An arginine stands on one strand of this target, a long, positively charged side chain with a tyrosine and a phenylalanine for neighbours. It belongs to a bacterial DUF3127 domain-containing protein, and facing it is a helical minibinder of 89 residues. Every structure and binding outcome here comes from a computer model, and none is measured in an experiment.

Target sequence: MYELSGTVKQIFEEKTFGSGFNVREFVVTTEADKYPQDICLQCVKEKVEMVNQLKEGEKVKVSFDLRGREYQGRYFVNLNAWKVESAGAGSDSSNNGDEPPPFDPSDEILDEEPPF

Starting binder: SRELIKMLLELLMELYDAKESGENVDEIIRILEYIREYLKYVFKKEERLKYLEENVDELIRLVKNKKFRDAIILAWYLINKAEEYEEQQ

Backbone model:
């Protein structure tokens, strides 16, 4: 599992496709010493609500999975966020020290969506 | 099958290129029509065929309107679903 921390730079408009598949993307500028990076992450299905609660300028810690494919020597990657924690005032309530959940194949298990 | 996933990956590659160039809409539409015909072949008489054709129709609309970012998102979704289907076979 992967984590990054940073500041929300941009939140894209939520998209819902005809099949009912919904998605929302957002960009986090990482907390890097020398080279902050603008990282775009995608939330899907019920996880979109996590993005709906975010605001630009908010400090967050994002847990995500990598999705990658190769085709004809080209490499494609997509970052799928499954947890977002606010580092701002609201998150102080616990600083939970949360352990990542056990392997969660939620993206591989789409039982709540129409079958393919 | 692996053939469907391969066609969807070719689509994905072409969509990324078109997002950068703004060009090649006609070629991408040809790929999508080929995918549609393949789906009819593989999923003939299956309930899911209608759902899959609707996704292809949406991709065609997105591409014709040069909404390549949205098309890329939907293409990724279809690739993931196709892989899940293959794992269940």
């Amino acid at each position: 599992m992967y984590e990054l921390s940073g500041t929300v730079k941009q939140i894209f408009e939520e998209k819902t496709f005809g099949s009912g598949f919904n998605v929302r993307e957002f960009v986090v500028t990482t907390e890097a010493d020398k080279y902050p990076q603008d990282i775009c992450l995608q939330c899907v299905k019920e996880k979109v609500e996590m993005v709906n609660q975010l605001k630009e300028g908010e400090k967050v810690k994002v847990s995500f999975d990598l999705r990658g494919r190769e085709y004809q020597g080209r490499y494609f990657v997509n970052l799928n966020a499954w947890k977002v924690e606010s580092a701002g005032a609201g998150s102080d309530s616990s600083n939970n020290g949360d352990e990542p959940p056990p392997f969660d194949p939620s993206d591989e298990i789409l039982d709540e969506e129409p079958p393919f | 099958s692996r053939e469907l996933i391969k066609m969807l990956l070719e689509l994905l590659m072409e969509l990324y290129d078109a997002k950068e160039s703004g060009e090649n809409v006609d070629e991408i539409i040809r790929i999508l029509e080929y995918i549609r015909e393949y789906l009819k072949y593989v999923f003939k008489k299956e309930e899911r065929l209608k759902y899959l054709e609707e996704n292809v129709d949406e991709l065609i609309r997105l591409v014709k309107n040069k909404k390549f970012r949205d098309a890329i998102i939907l293409a990724w979704y279809l690739i993931n679903k196709a892989e899940e289907y293959e794992e269940q076979q």

That arginine is target Arg69. The site also takes in a patch around target Phe17 and an acidic tail ending in Phe116. Changes always refer to the binder. Each candidate is built from the parent, the best design so far, and its changes are carried forward only if it outranks that parent.

What does L9V/Y51W/Y77N do? Binder Leu9 rests on target Arg69 and Tyr71, Tyr51 on target Ser19 and Pro114, and Tyr77 on target Phe21 and Glu113, hydrogen bonding to the latter.

Result: It ranks worse. Val9 keeps both partners, but Trp51 only grazes target Ser19 and Asn77 retains just Phe21. The thinner packing may be responsible, though no single change can be blamed.

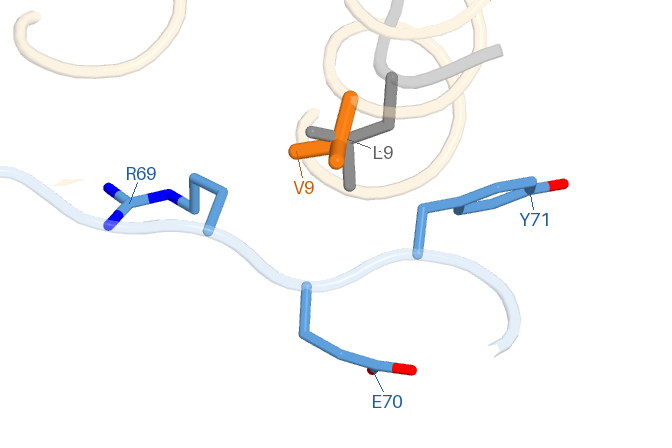
L9V beside target Arg69 and Tyr71, with the old side chain gray, the new one orange and target residues blue. The close-ups each come from a single predicted structure, whose polar contacts are dashed; only those that persist from model to model count as bonds in the text.

What about E83R, on helix 4, where binder Glu83 forms a salt bridge with target Arg69?

Result: The candidate is far less likely to bind, by the model. Arg83 puts a positive charge beside the target's arginine, probably turning attraction into repulsion.

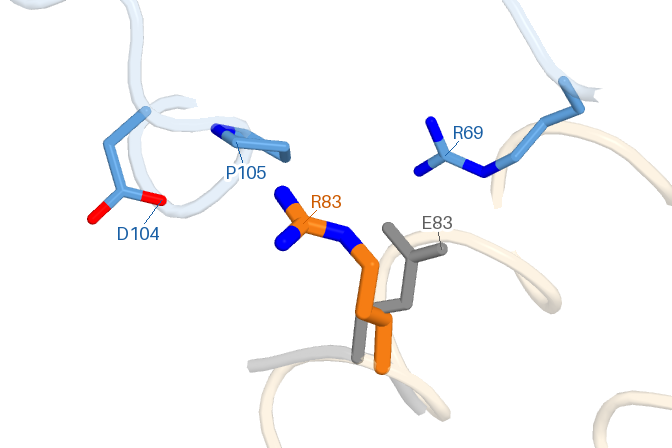
E83R with target Arg69, Asp104 and Pro105.

How does D70M fare? Binder Asp70, also on helix 4, lies against target Lys15 and Phe17 and pairs with the lysine's charge.

Result: It is inferior by the score. Met70 touches both residues but cannot form a salt bridge. Binder Glu58 picks up a bridge to Lys15, apparently without making up the loss.

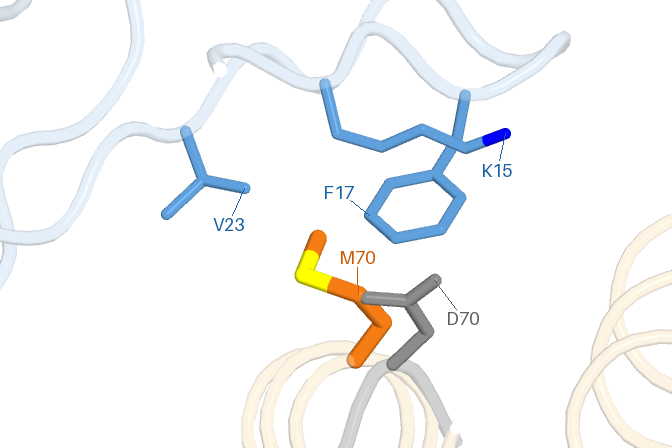
D70M among target Lys15, Phe17 and Val23.

What follows from L9K/E83L/E84Y? Binder Leu9 and Glu83 both meet target Arg69, by packing and by charge respectively, while binder Glu84 touches Glu108 in the target's tail.

Result: The trio ranks far worse. Lys9 keeps only target Tyr71, Leu83 hardly reaches Arg69, and Tyr84 hydrogen bonds to the backbone of target Glu113. Stripping two partners from the arginine is a plausible cause.

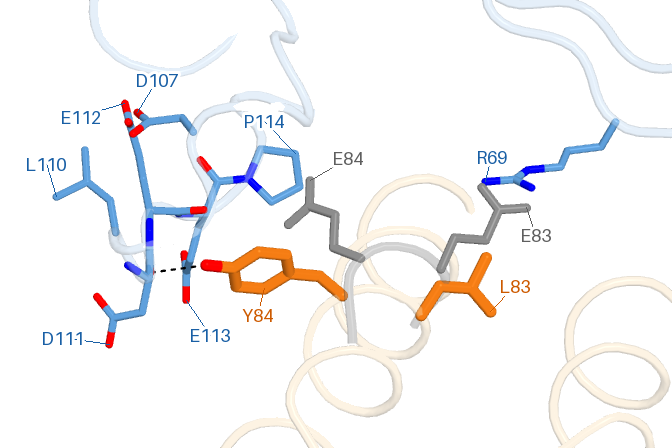
E84Y and E83L with target Arg69 and tail residues including Glu113.

What happens with D17I, given that binder Asp17 on helix 1 makes a salt bridge to target Arg74?

Result: The change is predicted to be harmful. Ile17 still leans on Arg74, which suggests that nonpolar contact is a poor substitute for an opposite charge here.

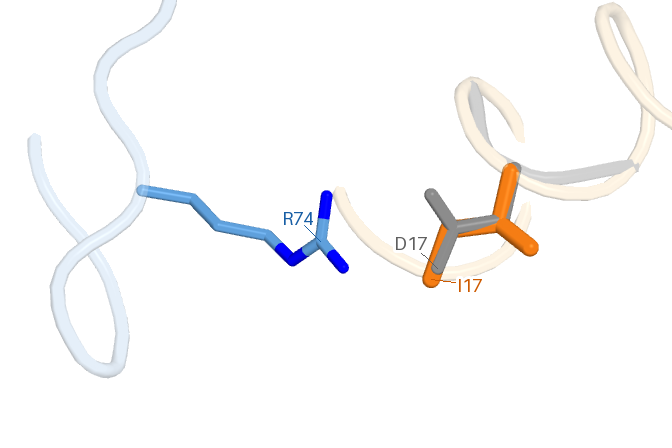
D17I next to target Arg74.

How does K6M/Y16H/L74I compare? Binder Lys6 brushes target Tyr71, Tyr16 sits against target Phe76, and Leu74 against target Phe17.

Result: It ranks worse. Met6 settles onto Tyr71 and the other two keep their partners, so the local contacts offer little explanation. Elsewhere, hydrogen bonds to target Arg69 and Glu113 disappear.

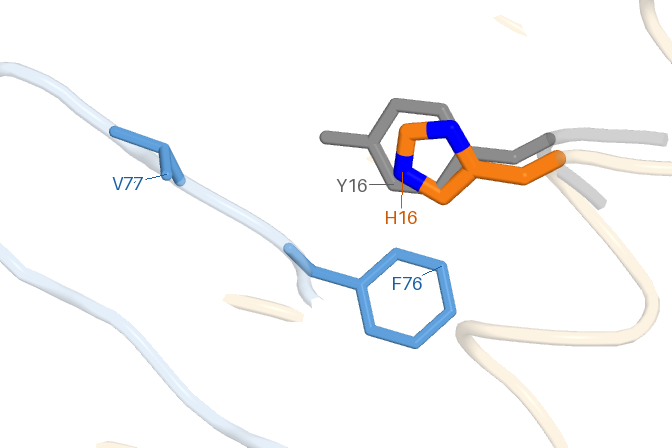
Y16H beside target Phe76 and Val77.

What is the effect of R48E/W76T/K81L? Binder Arg48 and Lys81 contact target Phe116, while binder Trp76 spreads across two target strands, from Arg67 to Arg69 and from Phe76 to Asn78.

Result: The set is predicted to be harmless, ranking about level with the parent. Glu48 and Leu81 find no lasting partner, and Thr76 only skims target Arg69 and Asn78. The contacts do not explain this tolerance, a reminder that a large footprint need not make a residue essential.

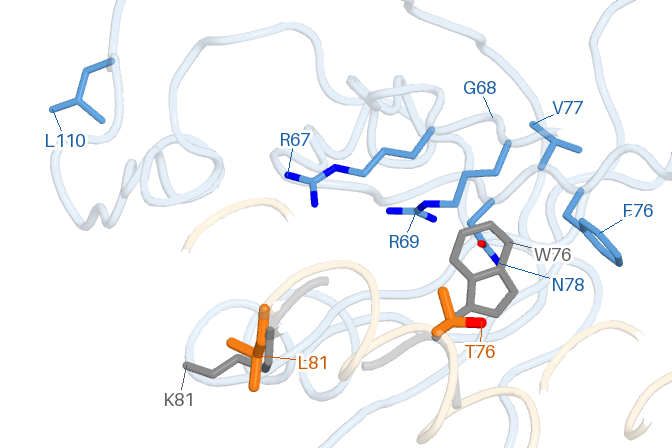
W76T and K81L with target residues including Arg69, Phe76, Asn78 and Leu110.

Where does L74F land, changing a binder leucine that packs against target Phe17?

Result: It ranks about the same. Phe74 meets the same ring, so there seems to be room for a larger hydrophobic group but no reward for it.

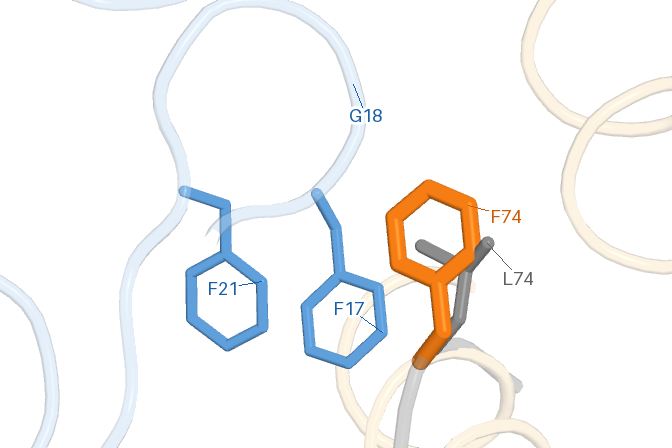
L74F near target Phe17, Gly18 and Phe21.

What comes of Y77L/K81L/E83W? Binder Tyr77 touches target Phe21 and Glu113, Lys81 touches target Phe116, and Glu83 bridges to target Arg69.

Result: By the score, this candidate is far inferior. Leu77 keeps only Phe21, Leu81 has no stable contact, and Trp83 lies on Arg69 without balancing its charge. The missing salt bridge is a likely contributor, in line with the earlier changes at position 83.

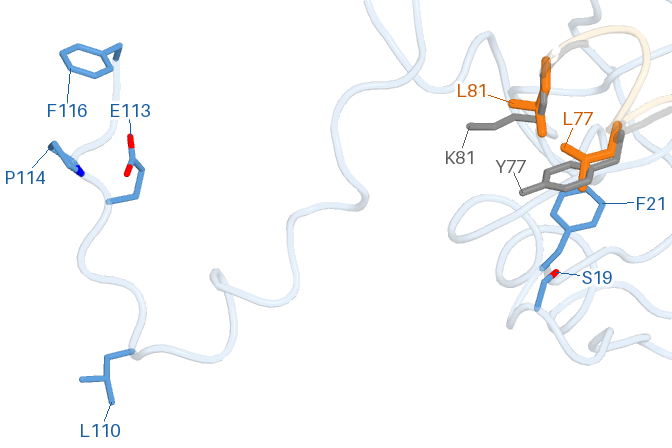
Y77L and K81L with target residues including Phe21, Glu113 and Phe116.

Does I73V make a difference? Binder Ile73 on helix 4 nestles against target Phe17 and Val23.

Result: The model makes it less likely to bind. Val73 keeps both contacts and adds target Phe21, so the partners alone do not explain the drop. Perhaps the smaller side chain fills the space less well.

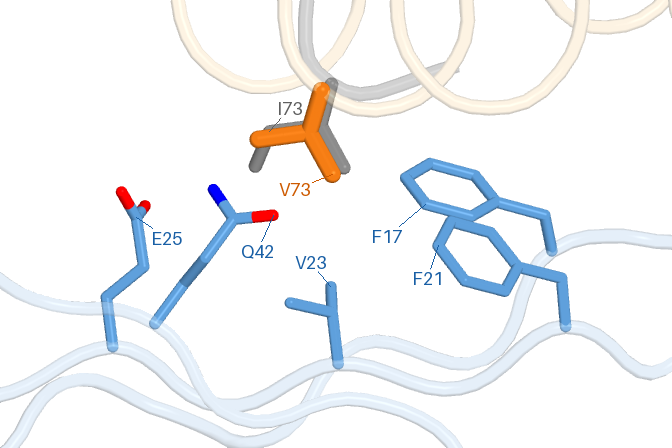
I73V among target Phe17, Phe21 and Val23.

What does N55Y/R69H/N80D do? Binder Asn55 grazes target Ser19. The binder's own Arg69 touches target Phe12 and forms a salt bridge with target Glu25, while binder Asn80 hydrogen bonds to the target's Arg69.

Result: It ranks better and becomes the parent. Tyr55 covers target Phe17, Gly18 and Phe21, His69 hydrogen bonds to target Glu25, and Asp80 forms salt bridges with target Arg67 and Arg69. Several contacts with target Phe116 fall away. Both the aromatic packing and the acid between two arginines could help, but their shares cannot be separated.

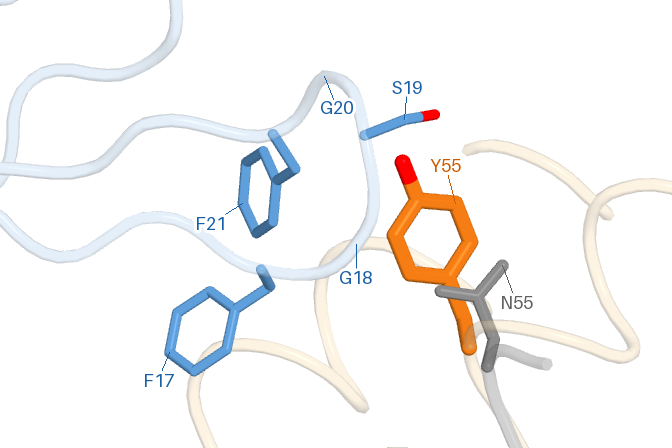
N55Y alongside the target stretch from Phe17 to Phe21.

How does L9I/L74R/Y77F fare on this parent? Binder Leu9 contacts target Arg69 and Tyr71, Leu74 now touches target Phe17 and Phe21, and Tyr77 also rests on Phe21.

Result: It ranks far worse, and the model cannot place the binder with confidence. Forcing a charged Arg74 into an aromatic patch is a reasonable suspect, but there are no reliable contacts to check that against.

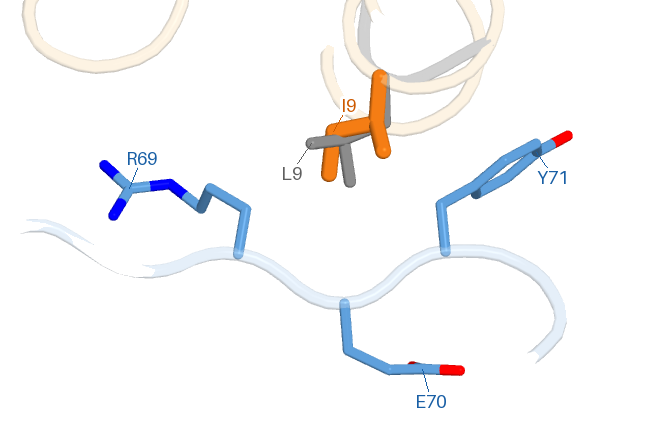
L9I near target Arg69 and Tyr71, with the variant overlaid on the parent's pose.

What about K6R, where binder Lys6 only just reaches target Tyr71?

Result: The change is predicted to be harmless, with no gain either. Arg6 makes the same glancing contact, as might be expected at the rim of an interface.

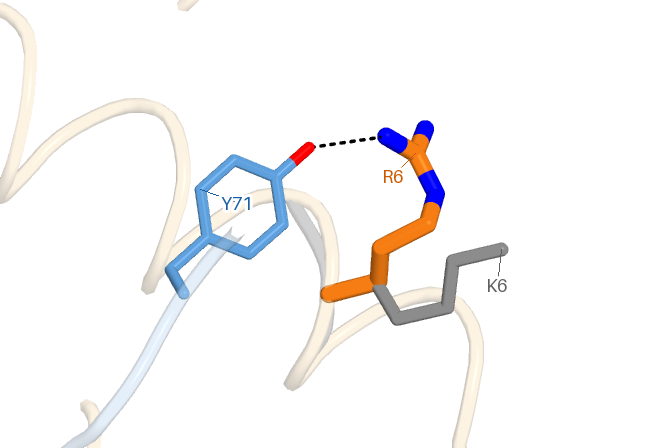
K6R beside target Tyr71, with the parent overlaid on the new pose.

How does I73L compare? In this parent, binder Ile73 touches target Phe17, Phe21 and Val23.

Result: The ranking is essentially unchanged, although Leu73 packs against target Glu25 instead. Leucine matches isoleucine in size and valine does not, so bulk may matter more than the exact partners, though the two changes are made on different parents.

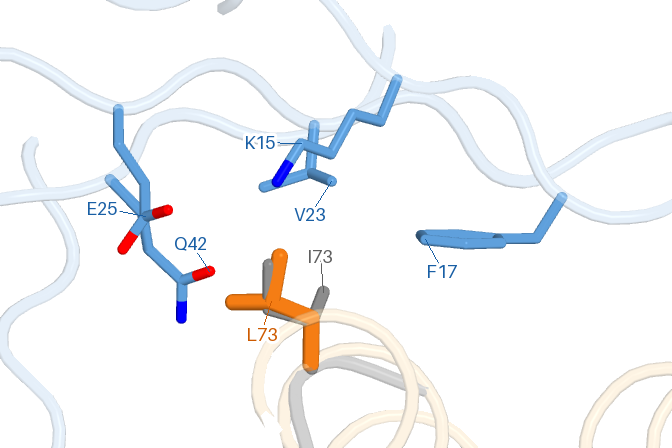
I73L with target Phe17, Val23 and Glu25, the parent superimposed on the new pose.

What happens with M13F/Y16I/D17N on helix 1? Binder Met13 lies against target Tyr71, Arg74 and Phe76, with binder Tyr16 sharing Phe76 and Asp17 bridging to Arg74.

Result: It is much less likely to bind, by the model. Phe13 loses Phe76, as does binder Leu12, while Ile16 keeps it. Asn17 offers Arg74 only a hydrogen bond. The lost charge pair echoes D17I, and disturbed packing may add to the cost.

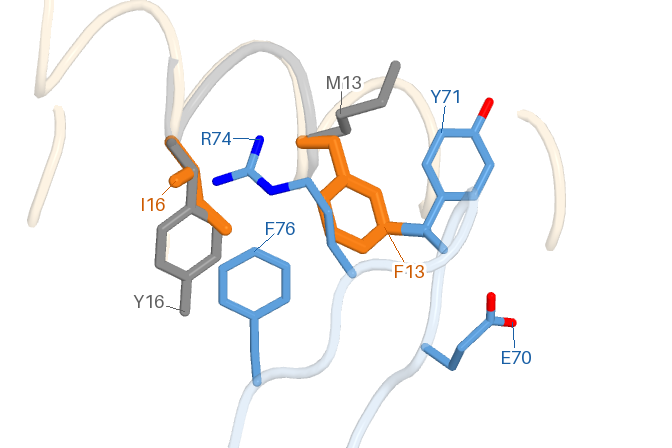
M13F and Y16I with target Tyr71, Arg74 and Phe76, the parent overlaid on the new pose.

What does L9R do at the spot where binder Leu9 meets target Arg69 and Tyr71?

Result: It is inferior by the score. Arg9 holds on to Tyr71 but brings its positive charge close to the target's Arg69, so repulsion is the likely reason.

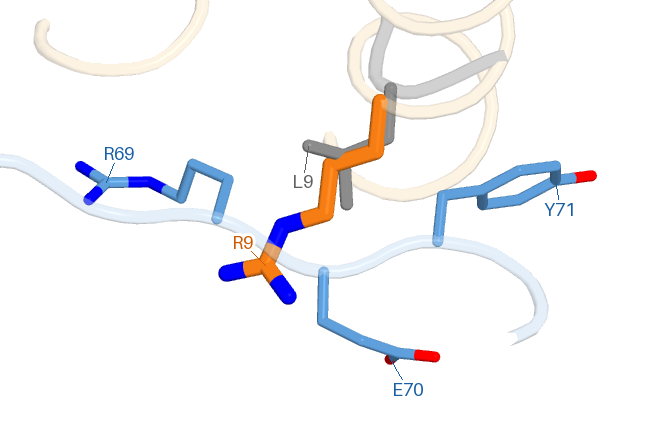
L9R facing target Arg69, Glu70 and Tyr71.

And Y16R, which replaces the binder tyrosine lying on target Phe76?

Result: It ranks level with the parent. Arg16 still packs against Phe76 and hydrogen bonds to the backbone of target Tyr75, which may offset its closeness to the positive target Arg74.

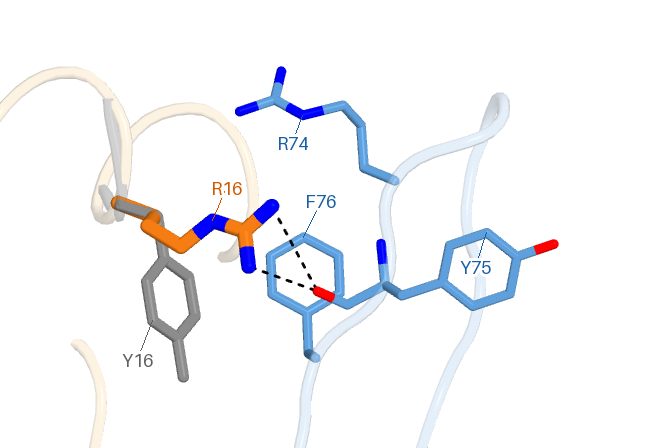
Y16R with target Arg74, Tyr75 and Phe76, the parent superimposed on the new pose.

What comes of L9I/M13F/E83A? Binder Leu9 and Met13 pack around target Tyr71, and binder Glu83 pairs with target Arg69.

Result: The combination is predicted to be very harmful. Ile9 and Phe13 keep their positions' partners, with Phe13 adding target Glu70, but Ala83 scarcely reaches Arg69. The broken salt bridge is again a suspect. So is Phe13, since both candidates carrying it lose the contact between binder Leu12 and target Phe76.

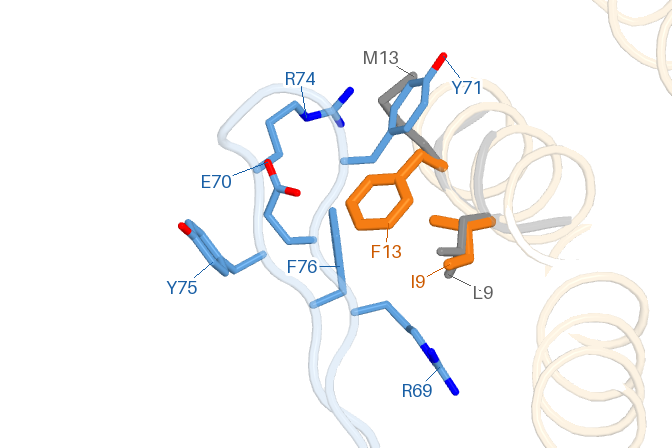
M13F and L9I with target Arg69, Tyr71, Arg74 and Phe76, the parent overlaid on the new pose.

What is the effect of E58D on helix 3, where binder Glu58 makes only faint contact with target Phe17?

Result: It is superior by the score and becomes the parent. Asp58 packs along target Phe17, Gly18 and Ser19, hydrogen bonding to the backbone of the latter two and to the serine's side chain. Binder Tyr55 gives up Phe17 and Gly18. With the charge unchanged, the gain probably comes from geometry, the shorter side chain setting its carboxylate where the loop can donate hydrogen bonds.

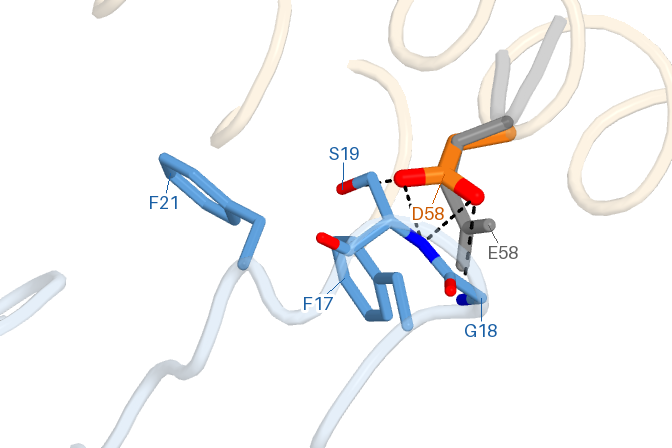
E58D beside target Phe17, Gly18 and Ser19, with the parent superimposed on the new pose.

That candidate is the best design overall. It carries N55Y/E58D/R69H/N80D, ranks far better than the starting binder, and has a confidently predicted interface.

Final binder: SRELIKMLLELLMELYDAKESGENVDEIIRILEYIREYLKYVFKKEERLKYLEEYVDDLIRLVKNKKFHDAIILAWYLIDKAEEYEEQQ

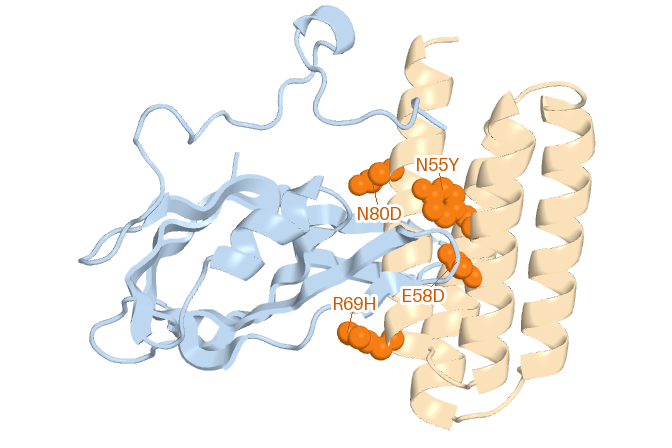
The final complex, with the target pale blue, the binder pale orange and the side chains that differ from the start as orange spheres.

So what does this target want from a binder? Above all, the predictions favor acids facing its positive side chains: binder Glu83 at target Arg69, Asp17 at target Arg74, and Asp70 at target Lys15. Changing any of these alone lowers the ranking, and every candidate lacking Glu83 ranks far worse. Binder Asp80, between target Arg67 and Arg69, fits the pattern, though it is never tested alone. At the target's Gly18 and Ser19 loop, the model prefers a short aspartate at binder position 58 to a glutamate.

Around these polar anchors, the predictions favor well-fitted hydrophobic packing. Binder Leu9, Leu12 and Met13 cover the patch around target Tyr71 and Phe76, while binder Tyr55, Leu74 and Tyr77 gather around target Phe21 and its neighbours. Binder position 73 seems to need the bulk of isoleucine or leucine. There is some freedom too: the binder tolerates arginine at 6 or 16 and phenylalanine at 74, and the contacts of binder Trp76 and those with target Phe116 appear less important than they look.

The things to avoid, by the model, are a positive charge next to target Arg69, a neutral residue in place of one of the anchoring acids, and a smaller side chain at binder position 73. Less certainly, because they appear only alongside other changes, the predictions also argue against phenylalanine at binder position 13 and arginine at 74.